Side-chain replacements in a nanobody designed against a FAS1-like dehydratase domain

The target is a FAS1-like dehydratase domain-containing protein from Bacillaceae, possibly represented here by a single domain.

Target sequence: MIDKKWIGAKTDWIPITVTSKQIEQFCQTIDEKNPLYLDKHAAKKAGYEDILLPPTYPILFWQRLKIPWLIGDFTMIQSEQSFSYKQTLIANKRYHCQIDLKKLRTRGKQQFIVHRLSIVDKDKLAATSDTTMVLRYTEE

Starting binder, a 115-residue nanobody: QVQLQESGGGLVQPGGSLRLSCAASGSRLRLFNFGWYRQPPGKQREWVATIEVFNDTEYADSVKGRFAISRDNAKNTVYLQMNDLKPEDTAVYYCNAFFMGAHSWGQGTQVTVSS

Structure prediction before any mutation:
């Protein structure tokens, strides 16, 4: 089980750059067809330097992060996510991201957890995503 | 919640081949990374292979060139093709799914390589 001493802990910041090909593959996976994510000419006409990341794309940034408190034998039985954008994320631009542990509540063999993914453009906050998880443990 | 069920293990002679399968069920499976791990007798579980969400693959040095991981998103099934099997490949093989910092595991399938 995650120790409550980890509340407020943060991962390292990692660099993230998302290619146009990765965005196209994501769009195919979720059946997204908006030309702002798929057509650079459409994105440039709308005033962007490149195609956009779909708003839910940052869920995949979790795959890149080492999260030292998320260890042990558990099952994730529920997750929900919210997203907040201060700027639109675009392809081929370098961002950095970090996850921090915001809330942790333990009840029996379950933990209720809120993580925040933060995405920055240099030193300026670009977006956040809060993920609420319910973890179930088989052993104490 | 993701559930994983392995199959295809068995007894095989050195130099032989086996194909392991992992049937996955759950939501948003196309966004998951999948992998295979193995636990040799009396040893710790070790990583074997990973297939990422967009089909990039990685292998442990001990199996590179002999094992191939693949996925069929239409069937929600992950495969491990094992060729040129050696006695040191004897282990319980576990399917793994990874999403949002969480690992899910199957119950394992036994592979025994013996003359």
């Amino acid at each position: 089980m995650i120790d409550k001493k980890w509340i407020g802990a943060k991962t390292d910041w990692i660099p993230i750059t998302v290619t146009s090909k990765q965005i196209e593959q994501f769009c195919q996976t979720i059946d997204e067809k908006n030309p702002l994510y798929l057509d650079k000419h459409a994105a440039k006409k709308a005033g962007y330097e490149d195609i956009l990341l779909p708003p839910t794309y940052p869920i995949l940034f979790w795959q890149r992060l080492k999260i030292p408190w998320l260890i042990g034998d558990f099952t994730m039985i529920q997750s929900e996510q919210s997203f907040s954008y201060k700027q639109t994320l675009i392809a081929n631009k370098r961002y950095h991201c970090q996850i921090d542990l915001k809330k942790l509540r333990t009840r029996g063999k379950q933990q209720f957890i809120v993580h925040r993914l933060s995405i920055v453009d240099k030193d300026k906050l670009a977006a956040t995503s809060d993920t609420t998880m319910v973890l179930r443990y088989t052993e104490e | 919640q993701v559930q994983l069920q392995e199959s295809g293990g068995g007894l095989v002679q050195p130099g032989g081949s086996l194909r392991l399968s992992c049937a996955a069920s759950g939501s948003r499976l196309r966004l998951f990374n999948f992998g295979w791990y193995r636990q040799p007798p009396g040893k710790q579980r070790e990583w074997v292979a990973t297939i990422e969400v967009f089909n990039d693959t990685e292998y442990a040095d001990s199996v590179k060139g002999r094992f191939a991981i693949s996925r069929d998103n239409a069937k929600n099934t992950v495969y491990l093709q094992m060729n040129d099997l050696k006695p040191e490949d004897t282990a319980v093989y576990y399917c793994n799914a990874f999403f949002m910092g969480a690992h899910s595991w199957g119950q394992g399938t036994q592979v025994t390589v013996s003359s």

The target site includes helical residues (Gln22, Gln25, Phe26, Thr29, Ile30, Tyr57, Ile59, Leu60, Trp62, Gln63), strand residues (Phe74, Thr75, Met76, Ile77, Ser79, Gln81, Thr131, Met133) and loop residues (Asp31, Leu65, Ile67, Leu70). The nanobody meets it with its three binding loops, CDR1 to CDR3, and with framework residue Gln1. Numbering is sequential along each chain and follows no antibody scheme.

All structures and binding changes described here are computer predictions, not laboratory measurements. Replacements are always in the binder, and each mutant is compared with the parent, the best design up to that point.

(1) Ala102→Val changes a CDR3 residue that rests against target Phe74 and Met76. The mutant is a better predicted binder and becomes the parent. Valine keeps both contacts and also reaches target Leu70 and Met133, while binder Met100 gains contact with target Met76. The two extra methyl groups probably fill hydrophobic space that alanine leaves open.

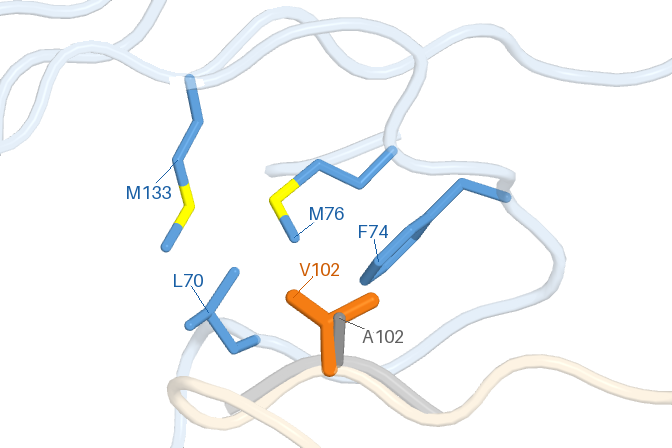
Ala102→Val beside target Leu70, Phe74, Met76 and Met133, with the old side chain in gray, the new one in orange and target residues in blue. Throughout, dashed lines are the polar contacts of just the one model drawn; the discussion ignores those that don't recur across predictions.

(2) Arg28→Phe and Phe32→Leu in CDR1 are combined with Gly101→Lys in CDR3. In the parent, Arg28 hydrogen-bonds to target Ser79 and Gln81, Phe32 has no consistent partner, and Gly101 grazes target Trp62, Ile67 and Leu70. By the model, this mutant is far less likely to bind. It cannot be placed reliably on the target. Removing arginine's hydrogen bonds and bringing a charge near hydrophobic residues are both plausible causes.

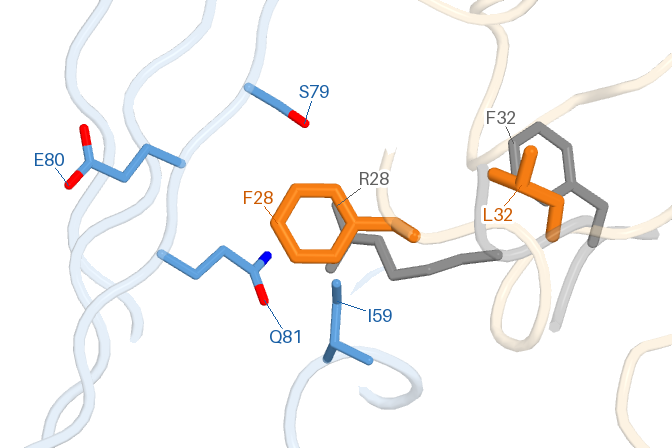
Arg28→Phe and Phe32→Leu, with target Ile59, Ser79, Glu80 and Gln81.

(3) Met100→Leu alters a CDR3 side chain lying against target Ile59, Trp62, Met76, Thr131 and Met133. The replacement is predicted to be helpful and is carried forward. Leucine retains Trp62, Met76 and Met133, gives up Ile59 and Thr131, and touches Gln81. The contacts alone do not explain the gain, though a less flexible hydrophobic side chain may settle more readily here.

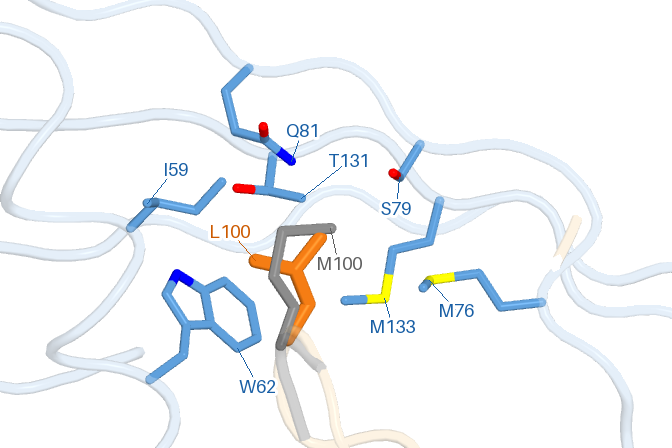
Met100→Leu among target Ile59, Trp62, Met76, Gln81 and Met133.

(4) Arg28→Lys and Phe32→Val are made together with Val53→Ile in CDR2. Arg28 bonds to target Ser79 and Gln81, Phe32 brushes target Gln63, and Val53 contacts target Leu60. The result is a poorer predicted binder, and the parent stays. Lys28 only skims Gln81, Val32 has no steady partner, and Ile53 keeps Leu60. Binder Leu31 shifts from target Phe26 to Ile59 and loses a backbone bond to Gln63. Lysine may be unable to reproduce arginine's forked hydrogen bonding, but the three effects cannot be separated.

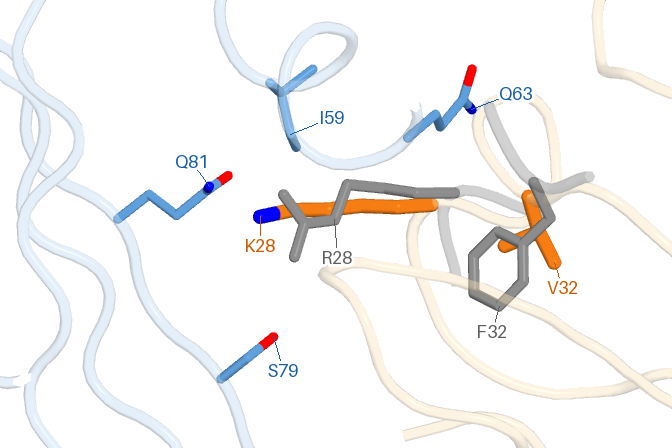
Arg28→Lys and Phe32→Val, with target Ile59, Gln63, Ser79 and Gln81.

(5) Gly101→Glu adds a side chain where CDR3 lightly touches target Trp62, Ile67 and Leu70. It is predicted to be very harmful and is not kept. No dependable bound arrangement emerges. A carboxylate is probably costly to bury among these nonpolar residues, a problem the charged lysine of mutant 2 may share.

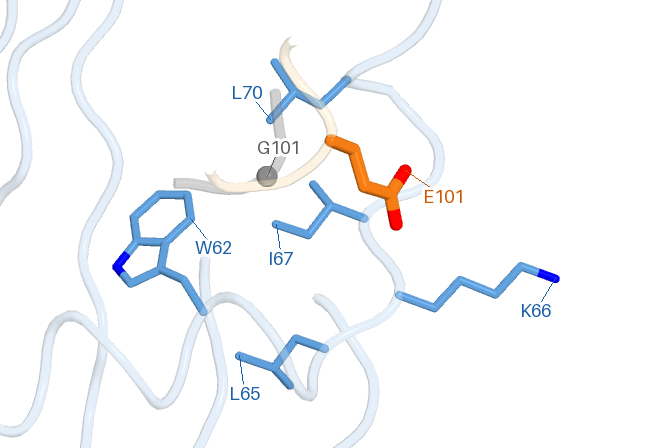
Gly101→Glu near target Trp62, Leu65, Lys66, Ile67 and Leu70.

(6) Arg30→Lys exchanges one positive residue for another in CDR1, where arginine leans on target Thr29. The change is predicted to be harmless but brings no gain, so the parent is retained. Lysine makes only faint contact with Thr29, which suggests that close packing by this side chain contributes little.

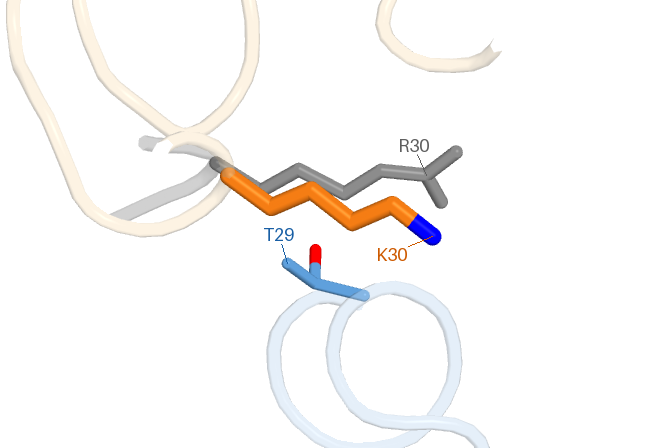
Arg30→Lys next to target Thr29.

(7) Phe99→Val removes a CDR3 aromatic ring that sits on target Ile59. The mutant is a much poorer predicted binder and is set aside. Valine loses Ile59 and scarcely reaches target Met76, and binder Leu100 loses its own contact with Met76. Valine appears too short to cover this surface, and its neighbor's packing may depend on the ring as well.

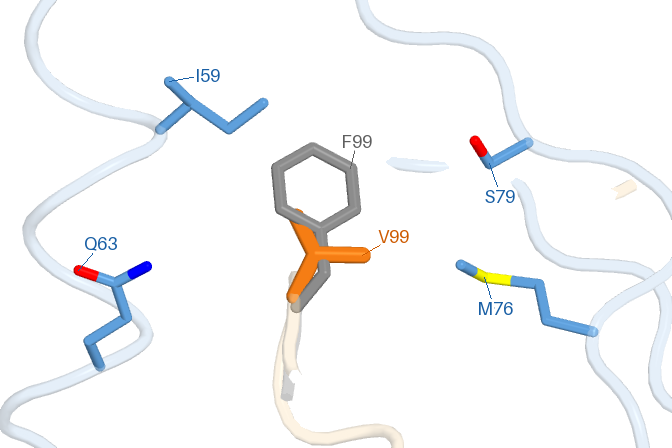
Phe99→Val, with target Ile59, Gln63, Met76 and Ser79.

(8) Arg28→Phe, Arg30→Ser and Phe54→Ile span CDR1 and CDR2. The two arginines engage target Ser79 and Gln81, and Thr29, respectively, while Phe54 lies across target Gln22, Gln25, Phe26 and Leu60. Together the replacements are predicted to be very harmful, and none is kept. Phe28 finds no stable partner, Ser30 grazes target Thr29 and Ile30, and Ile54 loses Leu60. Binder Val53 gains contacts with target Phe26 and Thr29, but binder Val102 loses target Leu70. The missing Arg28 bonds are again a possible, unisolated cause.

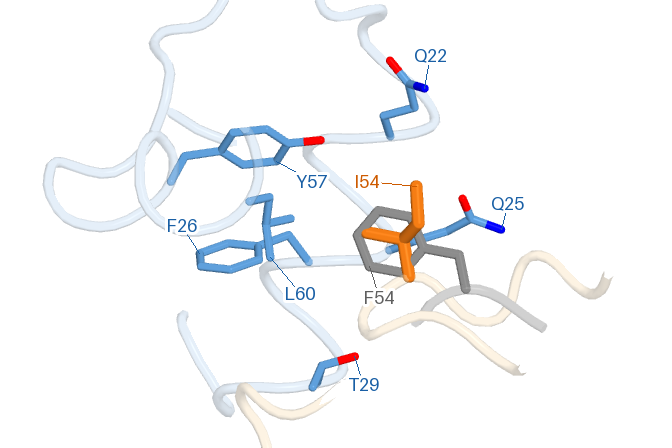
Phe54→Ile beside target Gln22, Gln25, Phe26, Thr29 and Leu60.

(9) Leu31→Glu affects a CDR1 residue that packs against target Phe26 and Leu60 and bonds through its backbone to target Gln63. The model makes this mutant much less likely to bind, and the parent stands. Glutamate keeps Leu60 and the backbone bond but loses Phe26, and binder Arg28 loses its bond to target Ser79. The likely cost is a charge placed on a hydrophobic patch that leucine covers well.

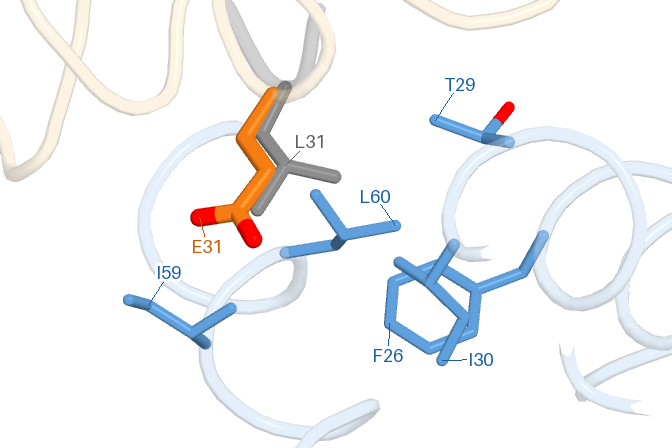
Leu31→Glu, with target Phe26, Thr29, Ile30, Ile59 and Leu60.

(10) Arg30→Gln removes the charge from the residue resting on target Thr29. The mutant is about as likely to bind as the parent, by the model, and is not adopted. Glutamine still packs against Thr29. Taken with mutant 6, this suggests that neither arginine's shape nor its charge is needed here.

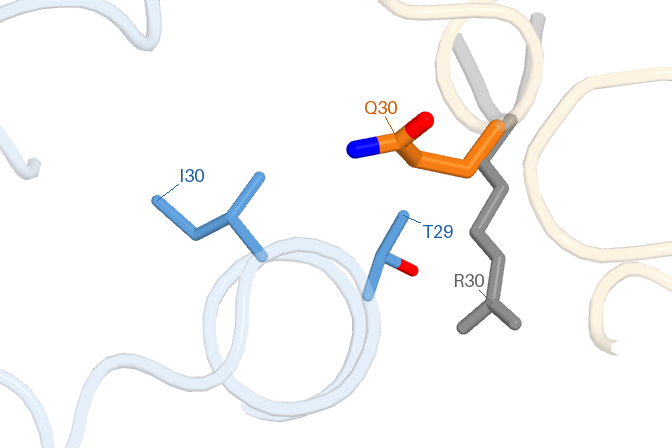
Arg30→Gln near target Thr29 and Ile30.

(11) Leu100→Tyr introduces an aromatic ring where leucine contacts target Trp62, Met76, Gln81 and Met133. This gives a far poorer predicted binder, so leucine stays. Tyrosine keeps Trp62 and Met133, adds target Ile59 and Thr131, and hydrogen-bonds to Gln81. However, it loses Met76, and binder Arg28 loses target Ser79. The new contacts do not compensate, perhaps because the rigid ring fits poorly in a space that accepts methionine and leucine.

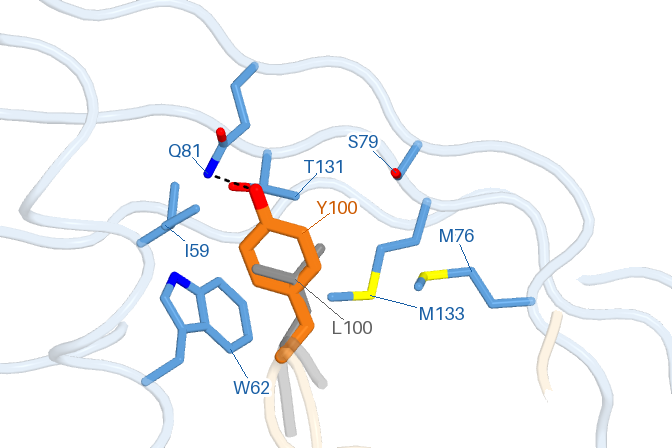
Leu100→Tyr among target Ile59, Trp62, Met76, Gln81, Thr131 and Met133.

(12) Phe54→Leu in CDR2 accompanies Phe98→Tyr and Gly101→Asn in CDR3. Phe54 covers target Gln22, Gln25, Phe26 and Leu60, Phe98 rests on target Gln63, and Gly101 skims target Trp62, Ile67 and Leu70. The mutant is more likely to bind, by the model, and becomes the parent with all three replacements. Leu54 keeps its predecessor's partners and adds a backbone hydrogen bond to Gln25, whereas Tyr98 only brushes Gln63. Asn101 packs against Trp62 and Ile67 and bonds to the backbone of target Trp62 and Leu65. Binder Arg30 and Val53 each gain a hydrogen bond with target Thr29, although binder Leu31 loses its bond to Gln63. A short, neutral amide may suit position 101 because it can pair with backbone groups without burying a charge, but no replacement can be credited alone.

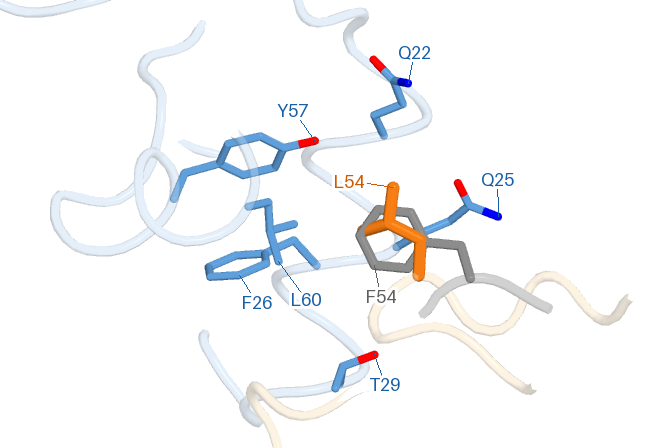
Phe54→Leu beside target Gln22, Gln25, Phe26, Thr29 and Leu60.

(13) Leu31→Lys, Asn101→Ser and Val102→Ile are tested together. Leu31 contacts target Phe26, Asn101 bonds to the backbone of target Trp62 and Leu65, and Val102 sits against target Leu70, Phe74 and Met76. The combination is predicted to be severely harmful and is dropped. The model finds no convincing placement for the binder. A charge at position 31 could be responsible, as in mutant 9, but serine may also fall short of asparagine's partners, and isoleucine may crowd its site.

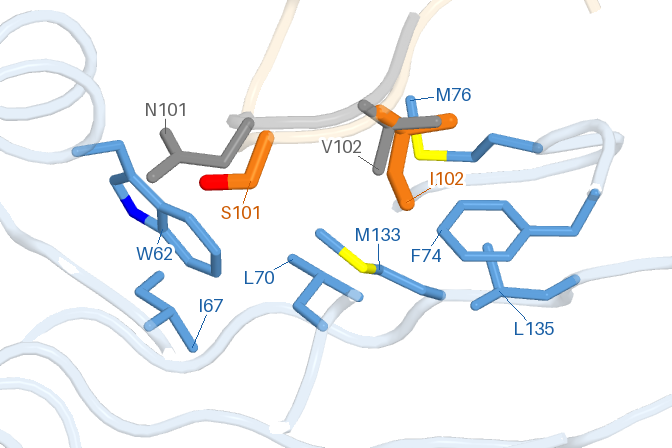
Val102→Ile and Asn101→Ser laid onto the parent's pose, with target Trp62, Ile67, Leu70, Phe74, Met76 and Met133.

(14) Phe99→Val, Leu100→Lys and Val102→Ile all fall in CDR3. Phe99 touches target Ile59 and Met76, Leu100 touches target Trp62, Met76, Gln81 and Met133, and Val102 touches target Leu70, Phe74 and Met76. The mutant is far less likely to bind, by the model, and the parent is unchanged. Its position on the target is uncertain. Phe99→Val is already very unfavorable alone in mutant 7, and lysine probably adds a buried charge, so little can be concluded about Ile102.

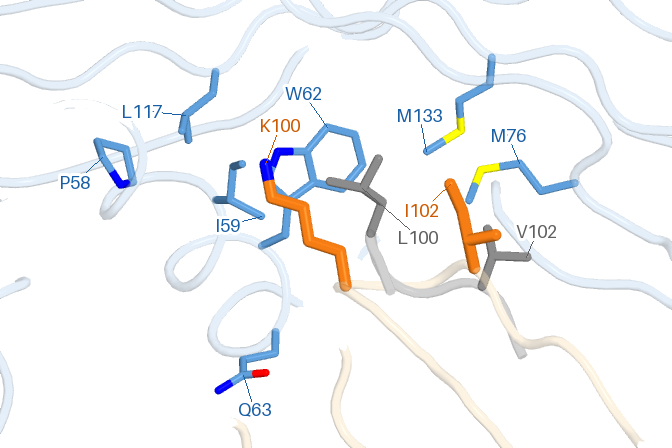
Leu100→Lys and Val102→Ile laid onto the parent's pose, with target Ile59, Trp62, Gln63, Met76 and Met133.

(15) Val53→Tyr enlarges a CDR2 residue that packs against target Phe26, Thr29 and Leu60 and forms a backbone bond to Thr29. The mutant is a much poorer predicted binder, and valine is retained. Tyrosine keeps only Leu60. Binder Arg30, Asn33 and Leu54 lose interactions with target Thr29, Gln63 and Gln22, respectively, despite small gains elsewhere. The ring probably keeps the loop from sitting close to the target helix.

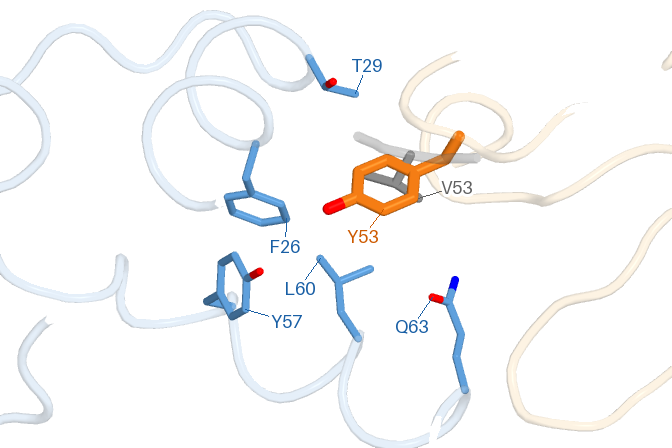
Val53→Tyr, with target Phe26, Thr29, Tyr57, Leu60 and Gln63.

(16) Arg28→Ile, Asp56→Glu and Tyr98→Gly change one residue in each loop. Arg28 hydrogen-bonds to target Gln81, while Asp56 and Tyr98 lightly touch target Gln25 and Gln63, respectively. The set is predicted to be very harmful and is not carried forward. None of the new residues holds a steady contact, and the binder shifts, with its Gln1 leaving target Thr75 and Ile77. Losing Arg28 may remove an anchor, though glycine could also loosen CDR3.

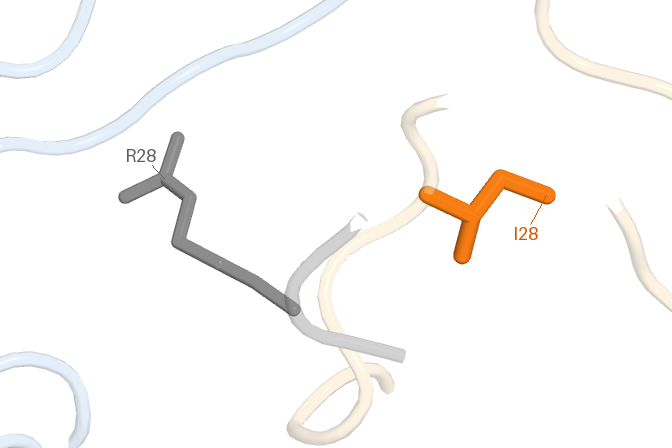
Arg28→Ile with the old binder laid onto the new pose, where no target residue is close enough to be drawn.

(17) Val53→Leu adds one carbon to the residue that contacts target Phe26, Thr29 and Leu60 and bonds through its backbone to Thr29. By the model, the mutant is much less likely to bind, and the parent remains. Leucine keeps all three packing partners but loses the backbone bond. Binder Leu54 also loses target Leu60 and its bond to target Gln25. As with tyrosine, extra bulk probably displaces the CDR2 backbone.

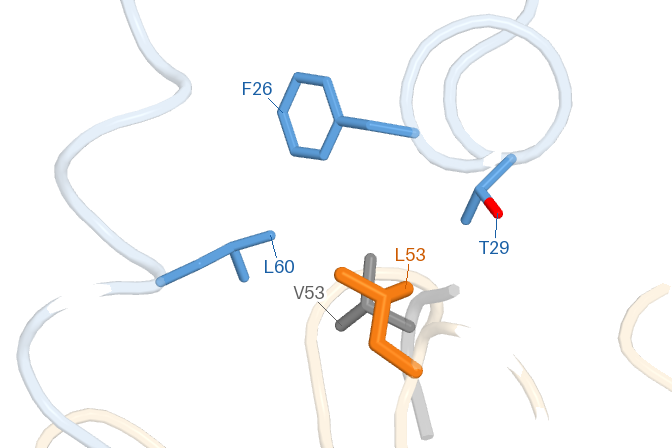
Val53→Leu against target Phe26, Thr29 and Leu60.

The best design overall is mutant 12, which carries Phe54→Leu, Phe98→Tyr, Met100→Leu, Gly101→Asn and Ala102→Val. It is a far better predicted binder than the starting nanobody, and its interface is modelled with confidence.

Final sequence: QVQLQESGGGLVQPGGSLRLSCAASGSRLRLFNFGWYRQPPGKQREWVATIEVLNDTEYADSVKGRFAISRDNAKNTVYLQMNDLKPEDTAVYYCNAYFLNVHSWGQGTQVTVSS

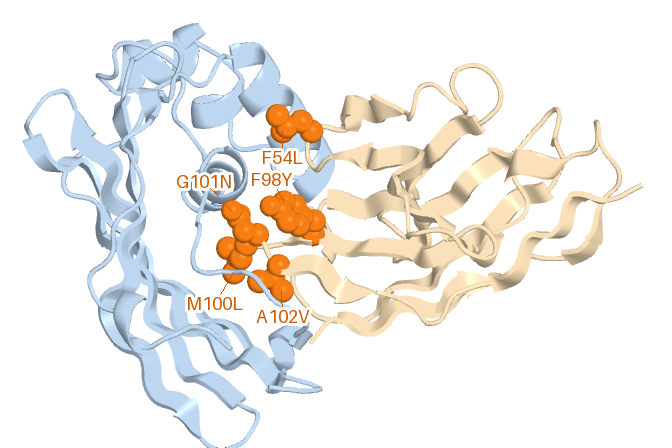
The final complex, with the target in pale blue, the binder in pale orange and side chains that differ from the start as orange spheres.

The predictions favor a hydrophobic CDR3 fitted to the target surface formed by Ile59, Trp62, Leu70, Phe74, Met76 and Met133. They prefer a large side chain such as phenylalanine at binder position 99, leucine over methionine or tyrosine at 100, and valine over alanine at 102. At 101, a neutral asparagine that bonds to the target backbone appears suitable, although its benefit is not isolated.

Around target Phe26, Thr29 and Leu60, the predictions favor hydrophobic residues at binder positions 31 and 54 and a compact valine at 53, which leaves room for backbone hydrogen bonds. Binder Arg28, bonded to target Gln81, seems worth keeping, since every mutant lacking it fares worse, though all of these carry other replacements. Position 30 accepts arginine, lysine or glutamine. The changes to avoid, by the model, are charge at 31 or 101 and probably at 100, a small side chain at 99, tyrosine at 100, and added bulk at 53.